# Changing an antibody against an SDR family oxidoreductase

The target is an SDR family NAD(P)-dependent oxidoreductase from Actinomycetes, possibly just one domain of it.

Target sequence (residues named without a prefix): MSRTYLITGAASGIGKATATRLKAQGHTVIGADLGDADIVTDLATPEGRAHLVQRAGELSGGRLDAVIAGAGLAGFEPRA

Starting antibody Fv (heavy chain H: and light chain L:, each numbered sequentially): VH: EVQLQQPGPVLVKPGASVRMSCKASGYTFTKGYINWVKQSHGKSLEWIGIIVPRSDLTKYNQKFKGKATLTVDTSSSTAYMELNSLTSEDSAVYYCTRRGYSEYYSYGLHYWGQGTSVTVSS VL: DVVLTQTPLSLPVNIGDQASISCKSTKSLLFGDGYNSLDWYLQKPGQSPQLLIYLASKRASGVPDRFSGSGSGTDFTLKISRVEAEDLGVYYCFQTLGTSTFGSGTKLEIK

In silico complex, binder last:
Amino acid sequence: MSRTYLITGAASGIGKATATRLKAQGHTVIGADLGDADIVTDLATPEGRAHLVQRAGELSGGRLDAVIAGAGLAGFEPRA
Amino acid sequence: EVQLQQPGPVLVKPGASVRMSCKASGYTFTKGYINWVKQSHGKSLEWIGIIVPRSDLTKYNQKFKGKATLTVDTSSSTAYMELNSLTSEDSAVYYCTRRGYSEYYSYGLHYWGQGTSVTVSS
Amino acid sequence: DVVLTQTPLSLPVNIGDQASISCKSTKSLLFGDGYNSLDWYLQKPGQSPQLLIYLASKRASGVPDRFSGSGSGTDFTLKISRVEAEDLGVYYCFQTLGTSTFGSGTKLEIK
Repeated sequence: MSRTYLITGAASGIGKATATRLKAQGHTVIGADLGDADIVTDLATPEGRAHLVQRAGELSGGRLDAVIAGAGLAGFEPRA
Repeated sequence: EVQLQQPGPVLVKPGASVRMSCKASGYTFTKGYINWVKQSHGKSLEWIGIIVPRSDLTKYNQKFKGKATLTVDTSSSTAYMELNSLTSEDSAVYYCTRRGYSEYYSYGLHYWGQGTSVTVSS
Repeated sequence: DVVLTQTPLSLPVNIGDQASISCKSTKSLLFGDGYNSLDWYLQKPGQSPQLLIYLASKRASGVPDRFSGSGSGTDFTLKISRVEAEDLGVYYCFQTLGTSTFGSGTKLEIK
């Protein structure tokens, strides 16, 4: 069953590897990062978090099955 | 300068398919999302869907699922929309329009093609 | 689906008049801390749509300051303080929270 994931920290490291693995399994992956990603945004700022929400909603049609935080960047993941 | 170039008018028969292009220039094609919009003669605008050229991620308006197919060719910086099983209700002007993503959080559809007029006639 | 209802559908004006166009949404367009995912577009006769206002109230680059957007949540207004001939055409509101939708349009025309 195909699911839709939002992955923060998707441009490098564990986040990138997770995104690649989920895509290979037939899932839809929306990547977010300061670097190369589907959604380029700075999660340290309120504007960046708002941007993520709007773009993720737009690209998912408002239907996300999971949000995955990239490892090692706890300060970048939205907790609100 | 950002530009989205679309072909001129086409006349097609009912039941056929048509594929129209949207050639992008003036920016890095993989950094901008391409939206497609339908406008029937003298009527309002309808959002068809969006494609992310970087990843081929697509999302469609439910009304256009099965009718429209969005693709990109990043080597030519071109987005495509194919409409299948054409009827007179598909006669419209079709726009491509860009909403990019960037570090300064671009909102709104700032860049529009000139539109391709499709007329479905027997 | 989010439905955007524009009023009036036709707005006859004289040059120099103030014009006001309403857009009402069936769902709140708020996101983040006080942002509203609502744009306004003008389509002049024979042209592609052009962006006027984004995030409900922010003017796009090159848009004259006689255009202003206001509202929040479900009720939004576009105002033109002094209509000029180049302002004639059809105005659309547009929301992008989830599945994107356009309003029905408001034609601004000369009396």

All structures and binding changes here are computer predictions, not laboratory measurements.

## Along the target's helix

The first candidate changes H:glycine 100 to aspartate and L:tyrosine 35 to phenylalanine. H:Gly100 has no stable contact, while L:Tyr35 rests on Ala50. When you put both into the binder, predicted affinity falls, so the starting design remains the parent, the best so far on which each candidate is built. L:Phe35 still meets Ala50 and H:Asp100 finds no partner. Hydrogen bonds from H:Tyr105 to Asp42 and from L:Thr96 to Gln54 disappear, suggesting an indirect effect.

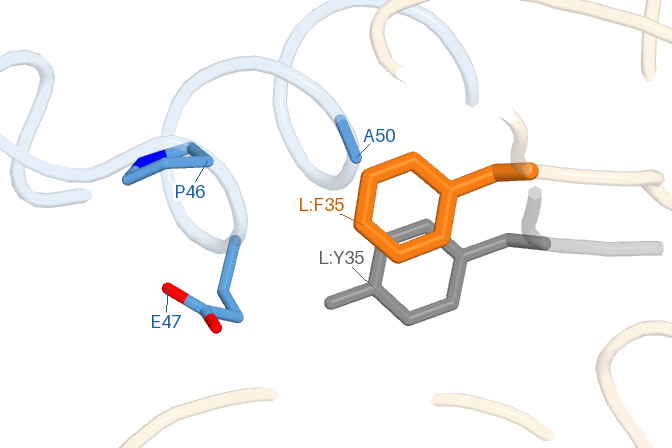
L:tyrosine 35 to phenylalanine beside Pro46, Glu47 and Ala50, with the old side chain gray, the new one orange and target residues blue. Each close-up shows one of several predicted models, with close polar atoms joined by dashes; the text follows the consensus of the predictions, so the two can differ.

Next come H:arginine 99 to aspartate and H:tyrosine 101 to arginine. In CDR-H3, H:Arg99 forms a salt bridge with Glu58 and lies against the like-charged Arg55; H:Tyr101 has no lasting contact. The pair is a large predicted loss for binding. H:Asp99 pairs with Arg55, but the Glu58 bridge is gone and H:Arg101 puts another positive charge near Arg55. The changes may trade away a useful bridge without removing the repulsion.

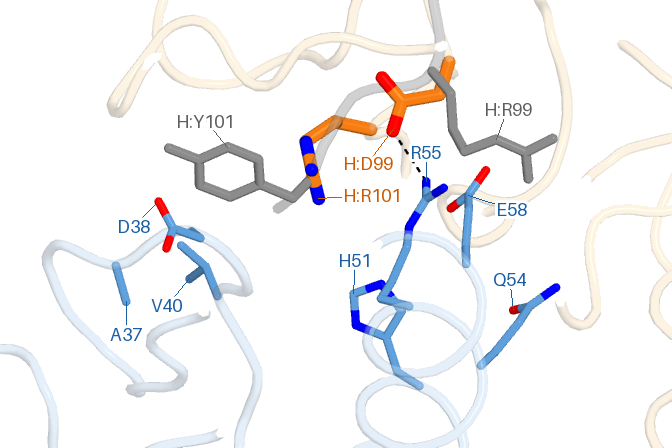
H:arginine 99 to aspartate and H:tyrosine 101 to arginine, with His51, Gln54, Arg55 and Glu58.

The binder is now altered by L:serine 37 to tyrosine, at a CDR-L1 position that only grazes Gln54. Its modelled grip is greatly loosened. The ring reaches Ala50, Val53 and Gln54, but L:Phe31 loses Ala50 and Gln54, and L:Thr96 loses its hydrogen bond. Despite new heavy-chain bonds to Ile39 and Gln54, the bulky residue probably costs more by displacing its neighbors than it adds.

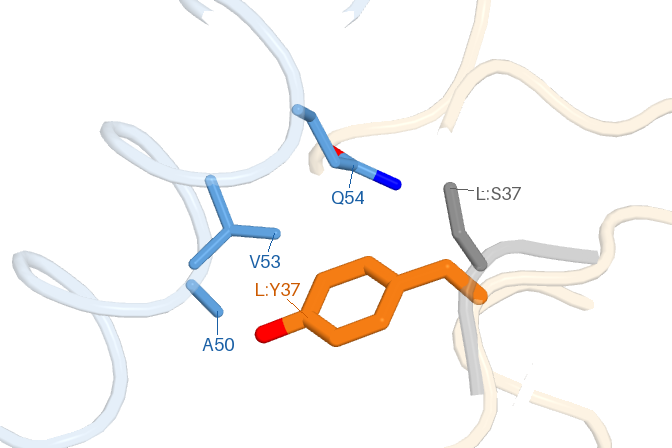
L:serine 37 to tyrosine near Ala50, Val53 and Gln54, with the old binder superimposed on the new pose.

## Around Leu59, Asp38 and the Gly61 loop

H:isoleucine 50 to serine changes a CDR-H2 residue that lies against Glu58 and Leu59. With it, predicted affinity falls steeply. The complex cannot be modelled reliably, so the new contacts are unknown. A small polar side chain presumably leaves a gap in the hydrophobic cover over Leu59.

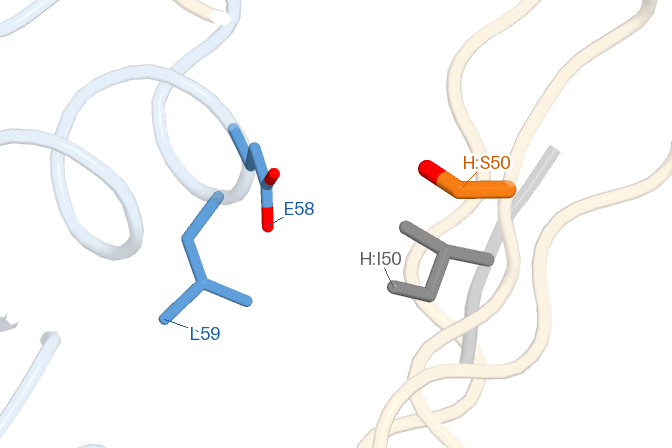
H:isoleucine 50 to serine beside Glu58 and Leu59.

The following candidate combines H:tyrosine 33 to leucine with L:aspartate 33 to asparagine. H:Tyr33 hydrogen-bonds to the Asp38 backbone and packs against Asp38, Arg55 and Leu59, whereas L:Asp33 just brushes Pro46. The combination is a computed loss for binding. H:Leu33 keeps only Leu59, L:Asn33 has no steady partner, and H:Tyr105 loses several contacts. The missing ring and hydroxyl are plausible causes, though this pair cannot establish that.

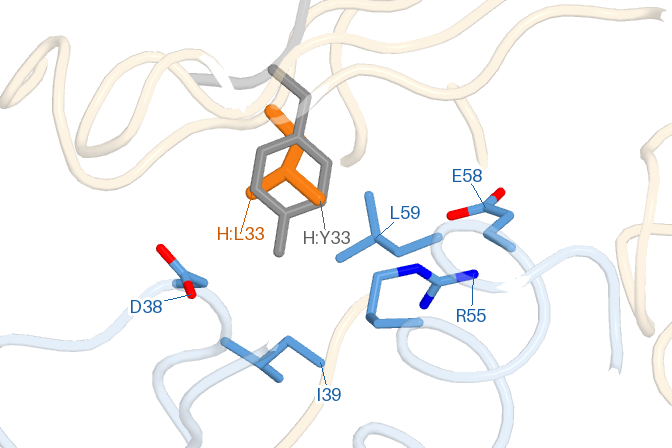
H:tyrosine 33 to leucine among Asp38, Arg55 and Leu59.

The binder next receives H:serine 102 to asparagine and L:threonine 99 to glycine. H:Ser102 holds no contact, and L:Thr99, in CDR-L3, skims Gly61. The predicted grip tightens, and this candidate becomes the parent. H:Asn102 stays clear of the target, while L:Gly99 makes a backbone-to-backbone hydrogen bond with Gly61, although H:Tyr107 and L:Thr96 lose contacts with Gln54. Glycine may let the two backbones approach, but neither change is tested alone.

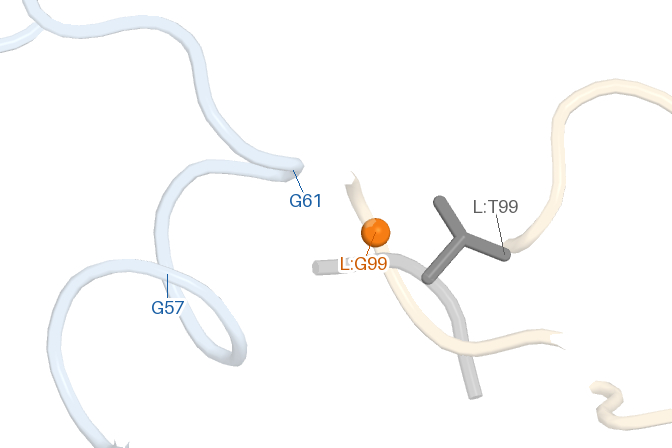
L:threonine 99 to glycine near Gly57 and Gly61.

Another candidate carries H:arginine 54 to lysine and L:serine 100 to alanine. H:Arg54 lies on Asp36 and Ala37 and forms a salt bridge with Asp36; L:Ser100 scarcely reaches Glu58. When you make both changes, predicted affinity drops sharply. Lysine keeps the bridge but loses Ala37, L:Ala100 has no stable contact, and the Gly61 bond disappears. A new bridge from L:Asp33 to Arg49 apparently fails to compensate. Arginine's broad tip may matter as well as its charge.

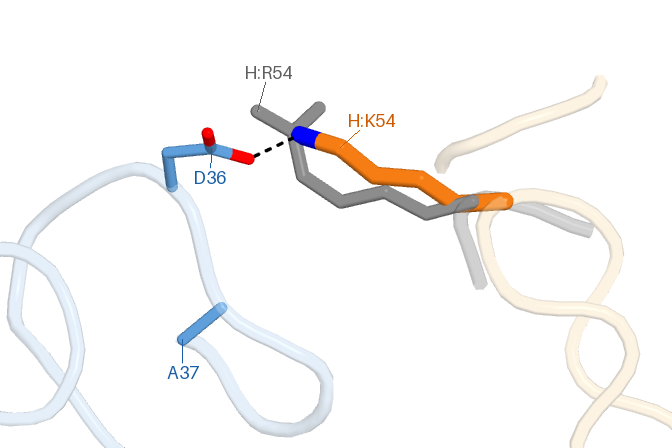
H:arginine 54 to lysine beside Asp36 and Ala37.

H:tyrosine 33 to leucine now appears alone, again replacing the ring that spans Asp38, Arg55 and Leu59. It is a predicted loss for binding. Only the Leu59 contact survives at this position, and L:Gly99 loses its bond to Gly61. With the change isolated, the likely lesson is that hydrophobicity is not enough: tyrosine also supplies reach and a hydrogen bond to the Asp38 backbone.

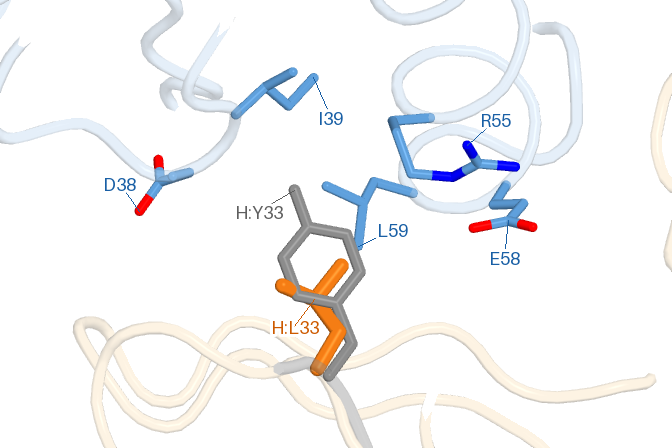
H:tyrosine 33 to leucine, with Asp38, Ile39, Arg55, Glu58 and Leu59.

The binder is then altered by H:serine 55 to tyrosine and H:tyrosine 105 to serine. H:Ser55 hydrogen-bonds to Asp38, and H:Tyr105 sits against Glu47, Gly48 and His51 on the helix. The modelled grip is severely loosened. No trustworthy placement emerges. Crowding at Asp38, loss of the ring on the helix, or both could be responsible.

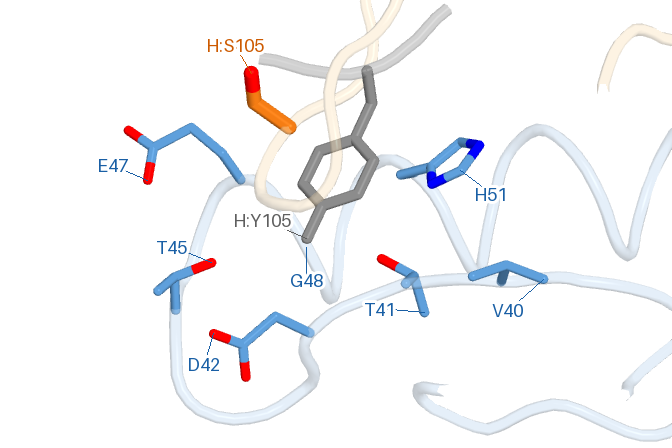
H:tyrosine 105 to serine near Thr41, Asp42, Glu47, Gly48 and His51.

L:glycine 98 to aspartate changes a residue in faint contact with Gly61 and Gly62. When you introduce it, computed affinity falls. The aspartate touches those residues just as lightly, and neighboring L:Gly99 loses its Gly61 bond. A negative charge with no partner may be unwelcome just beyond the end of the helix.

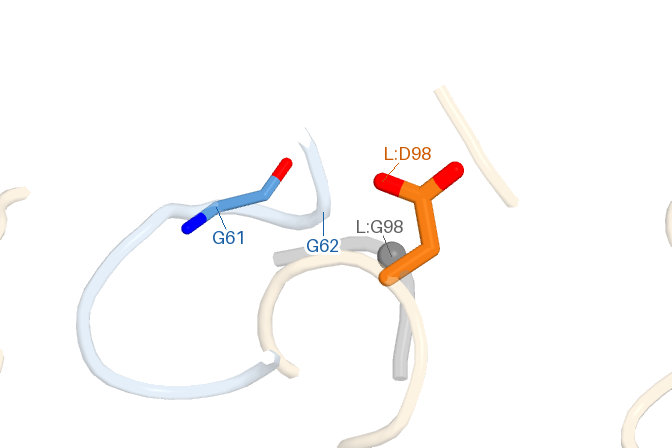
L:glycine 98 to aspartate beside Gly61 and Gly62.

The next candidate pairs H:arginine 54 to asparagine with L:phenylalanine 31 to leucine. H:Arg54 holds Asp36 and Ala37, while L:Phe31 covers Ala50, Val53 and Gln54. The pair is a large predicted loss for binding. L:Leu31 keeps those contacts, but H:Asn54 loses hold of the target, and H:Leu57 shifts from Leu59 to Ile30 and Asp38. The missing salt bridge is the more visible suspect, though the leucine may contribute.

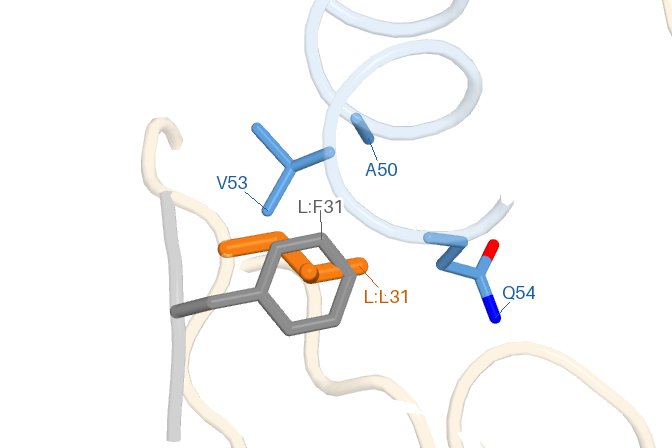
L:phenylalanine 31 to leucine against Ala50, Val53 and Gln54.

A single change, H:lysine 59 to leucine, replaces a side chain lying against the target's Leu59 and Ser60. The binder's predicted grip is tightened, making this the new parent. Leucine keeps both contacts, probably suiting this hydrophobic spot better than a lysine with no salt bridge. The Gly61 bond disappears here too, so its loss need not lower predicted affinity.

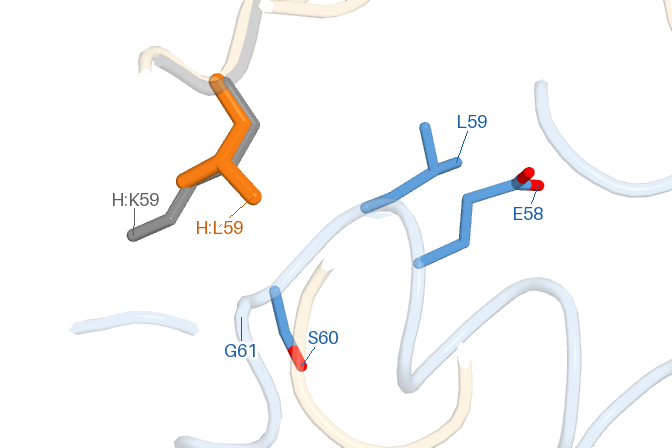
H:lysine 59 to leucine near the target's Glu58, Leu59, Ser60 and Gly61.

## The interface's edges and the CDR3 loops

Now come H:tyrosine 101 to alanine and L:glycine 98 to phenylalanine. The tyrosine has no steady contact, and the glycine grazes Gly57, Gly61 and Gly62. When you put both into the binder, predicted affinity rises, and both pass into the parent. Neither new residue adds a firm contact, but H:Tyr107 gains a hydrogen bond to His51. The loops may settle differently; the contacts do not reveal which change helps.

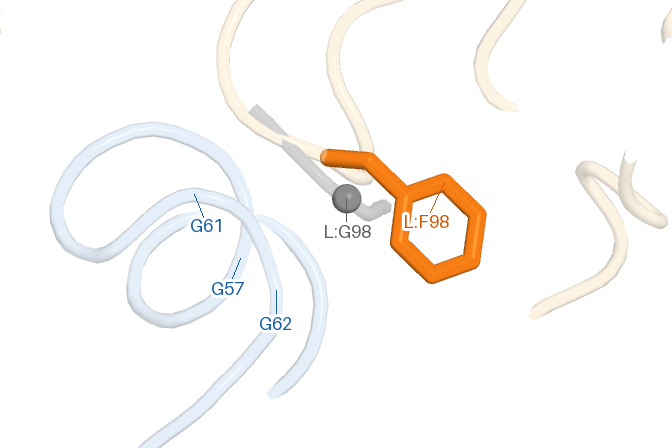
L:glycine 98 to phenylalanine near Gly57, Gly61 and Gly62.

H:leucine 57 to isoleucine changes a residue resting on Ile30 and Leu59. It is roughly binding-neutral in the prediction, so the parent keeps leucine. Isoleucine retains Ile30 and exchanges Leu59 for Thr28 and Asp38. This edge beside the target's strands seems to accept either hydrophobic shape.

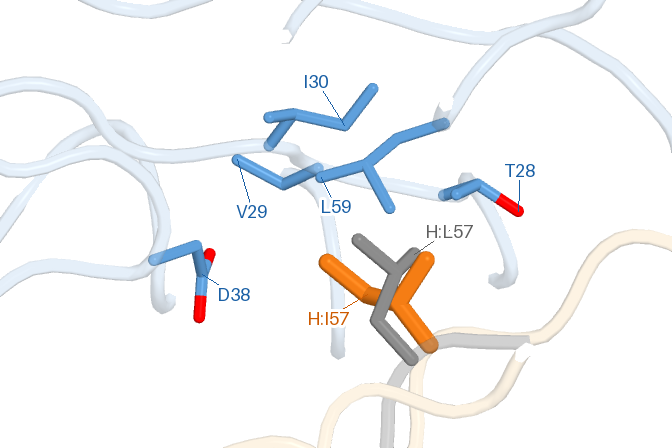
H:leucine 57 to isoleucine among Thr28, Ile30, Asp38 and Leu59.

The binder is altered by L:serine 37 to isoleucine and L:phenylalanine 98 to leucine. The serine lightly touches Gln54, as the phenylalanine does Gly57, Gly61 and Gly62. The computed grip loosens greatly. L:Ile37 presses on Gln54 and L:Leu98 on Gly62, but H:Tyr105 loses its hydrogen bonds to Thr41 and Asp42. As with tyrosine, bulk at L:37 may disturb the fit, although the other change could share the blame.

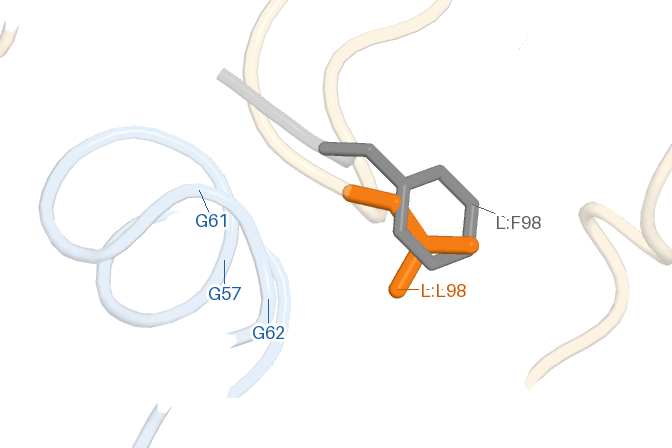
L:phenylalanine 98 to leucine beside Gly57, Gly61 and Gly62.

A further candidate changes H:serine 106 to aspartate and H:tyrosine 107 to glutamine. The serine's backbone hydrogen-bonds to Arg55, while the tyrosine bonds to His51 and lies on Gln54. With both changes, predicted affinity holds about level, and the parent stays. H:Gln107 makes no stable contact, but H:Asp106 bonds to Gln54 and L:Thr96 trades a backbone bond to Gln54 for one to Glu58. Gains and losses appear to balance.

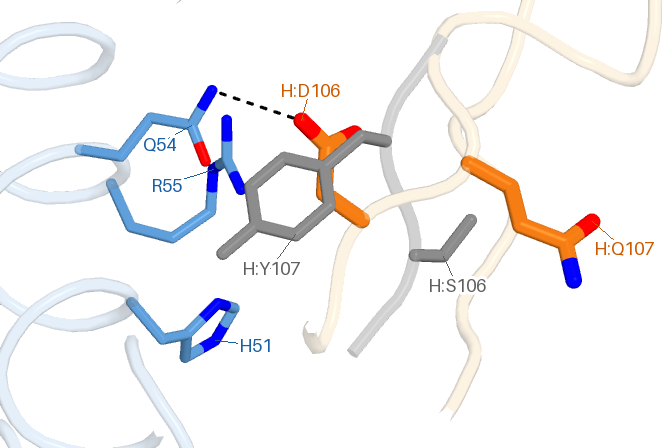
H:serine 106 to aspartate and H:tyrosine 107 to glutamine, with His51, Gln54 and Arg55.

## What the target wants

The best design carries H:Leu59, H:Ala101, H:Asn102, L:Phe98 and L:Gly99. It is predicted to bind far better than the start, with a confidently modelled interface in which L:Gly99 bonds to the Gly57 backbone.

Its sequence: VH: EVQLQQPGPVLVKPGASVRMSCKASGYTFTKGYINWVKQSHGKSLEWIGIIVPRSDLTLYNQKFKGKATLTVDTSSSTAYMELNSLTSEDSAVYYCTRRGANEYYSYGLHYWGQGTSVTVSS VL: DVVLTQTPLSLPVNIGDQASISCKSTKSLLFGDGYNSLDWYLQKPGQSPQLLIYLASKRASGVPDRFSGSGSGTDFTLKISRVEAEDLGVYYCFQTLFGSTFGSGTKLEIK

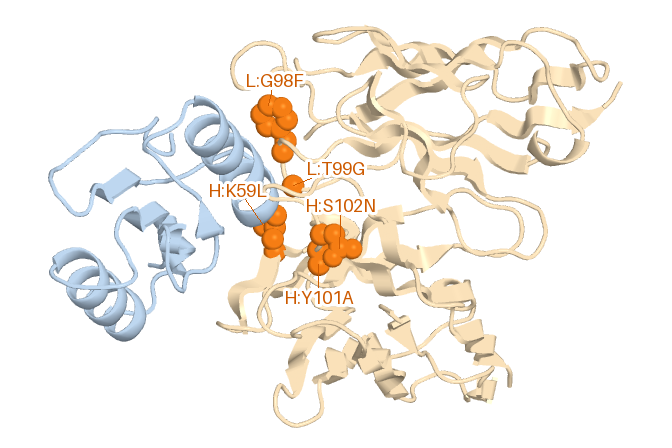
The whole final complex, with the target pale blue, the binder pale orange and side chains that differ from the start as orange spheres.

The predictions favor a hydrophobic cover over the target's Leu59, built from H:Ile50, H:Val52, H:Leu57 and H:Leu59, with isoleucine also tolerated at H:57. They favor tyrosine at H:33 to link that patch to the Asp38 backbone. Less certainly, since these positions change only in pairs, they favor H:Arg54 and a small H:Ser55 at the acidic Asp36 and Asp38 loop, H:Arg99 opposite Glu58, and the H:Tyr105 ring against Glu47, Gly48 and His51. Near the helix's end, the best design places uncharged L:Phe98 beside flexible L:Gly99.

The predictions argue against bulk at L:37, aspartate at L:98, a small polar residue at H:50 and leucine at H:33. They also suggest that an added contact is worth little if it dislodges those already in place.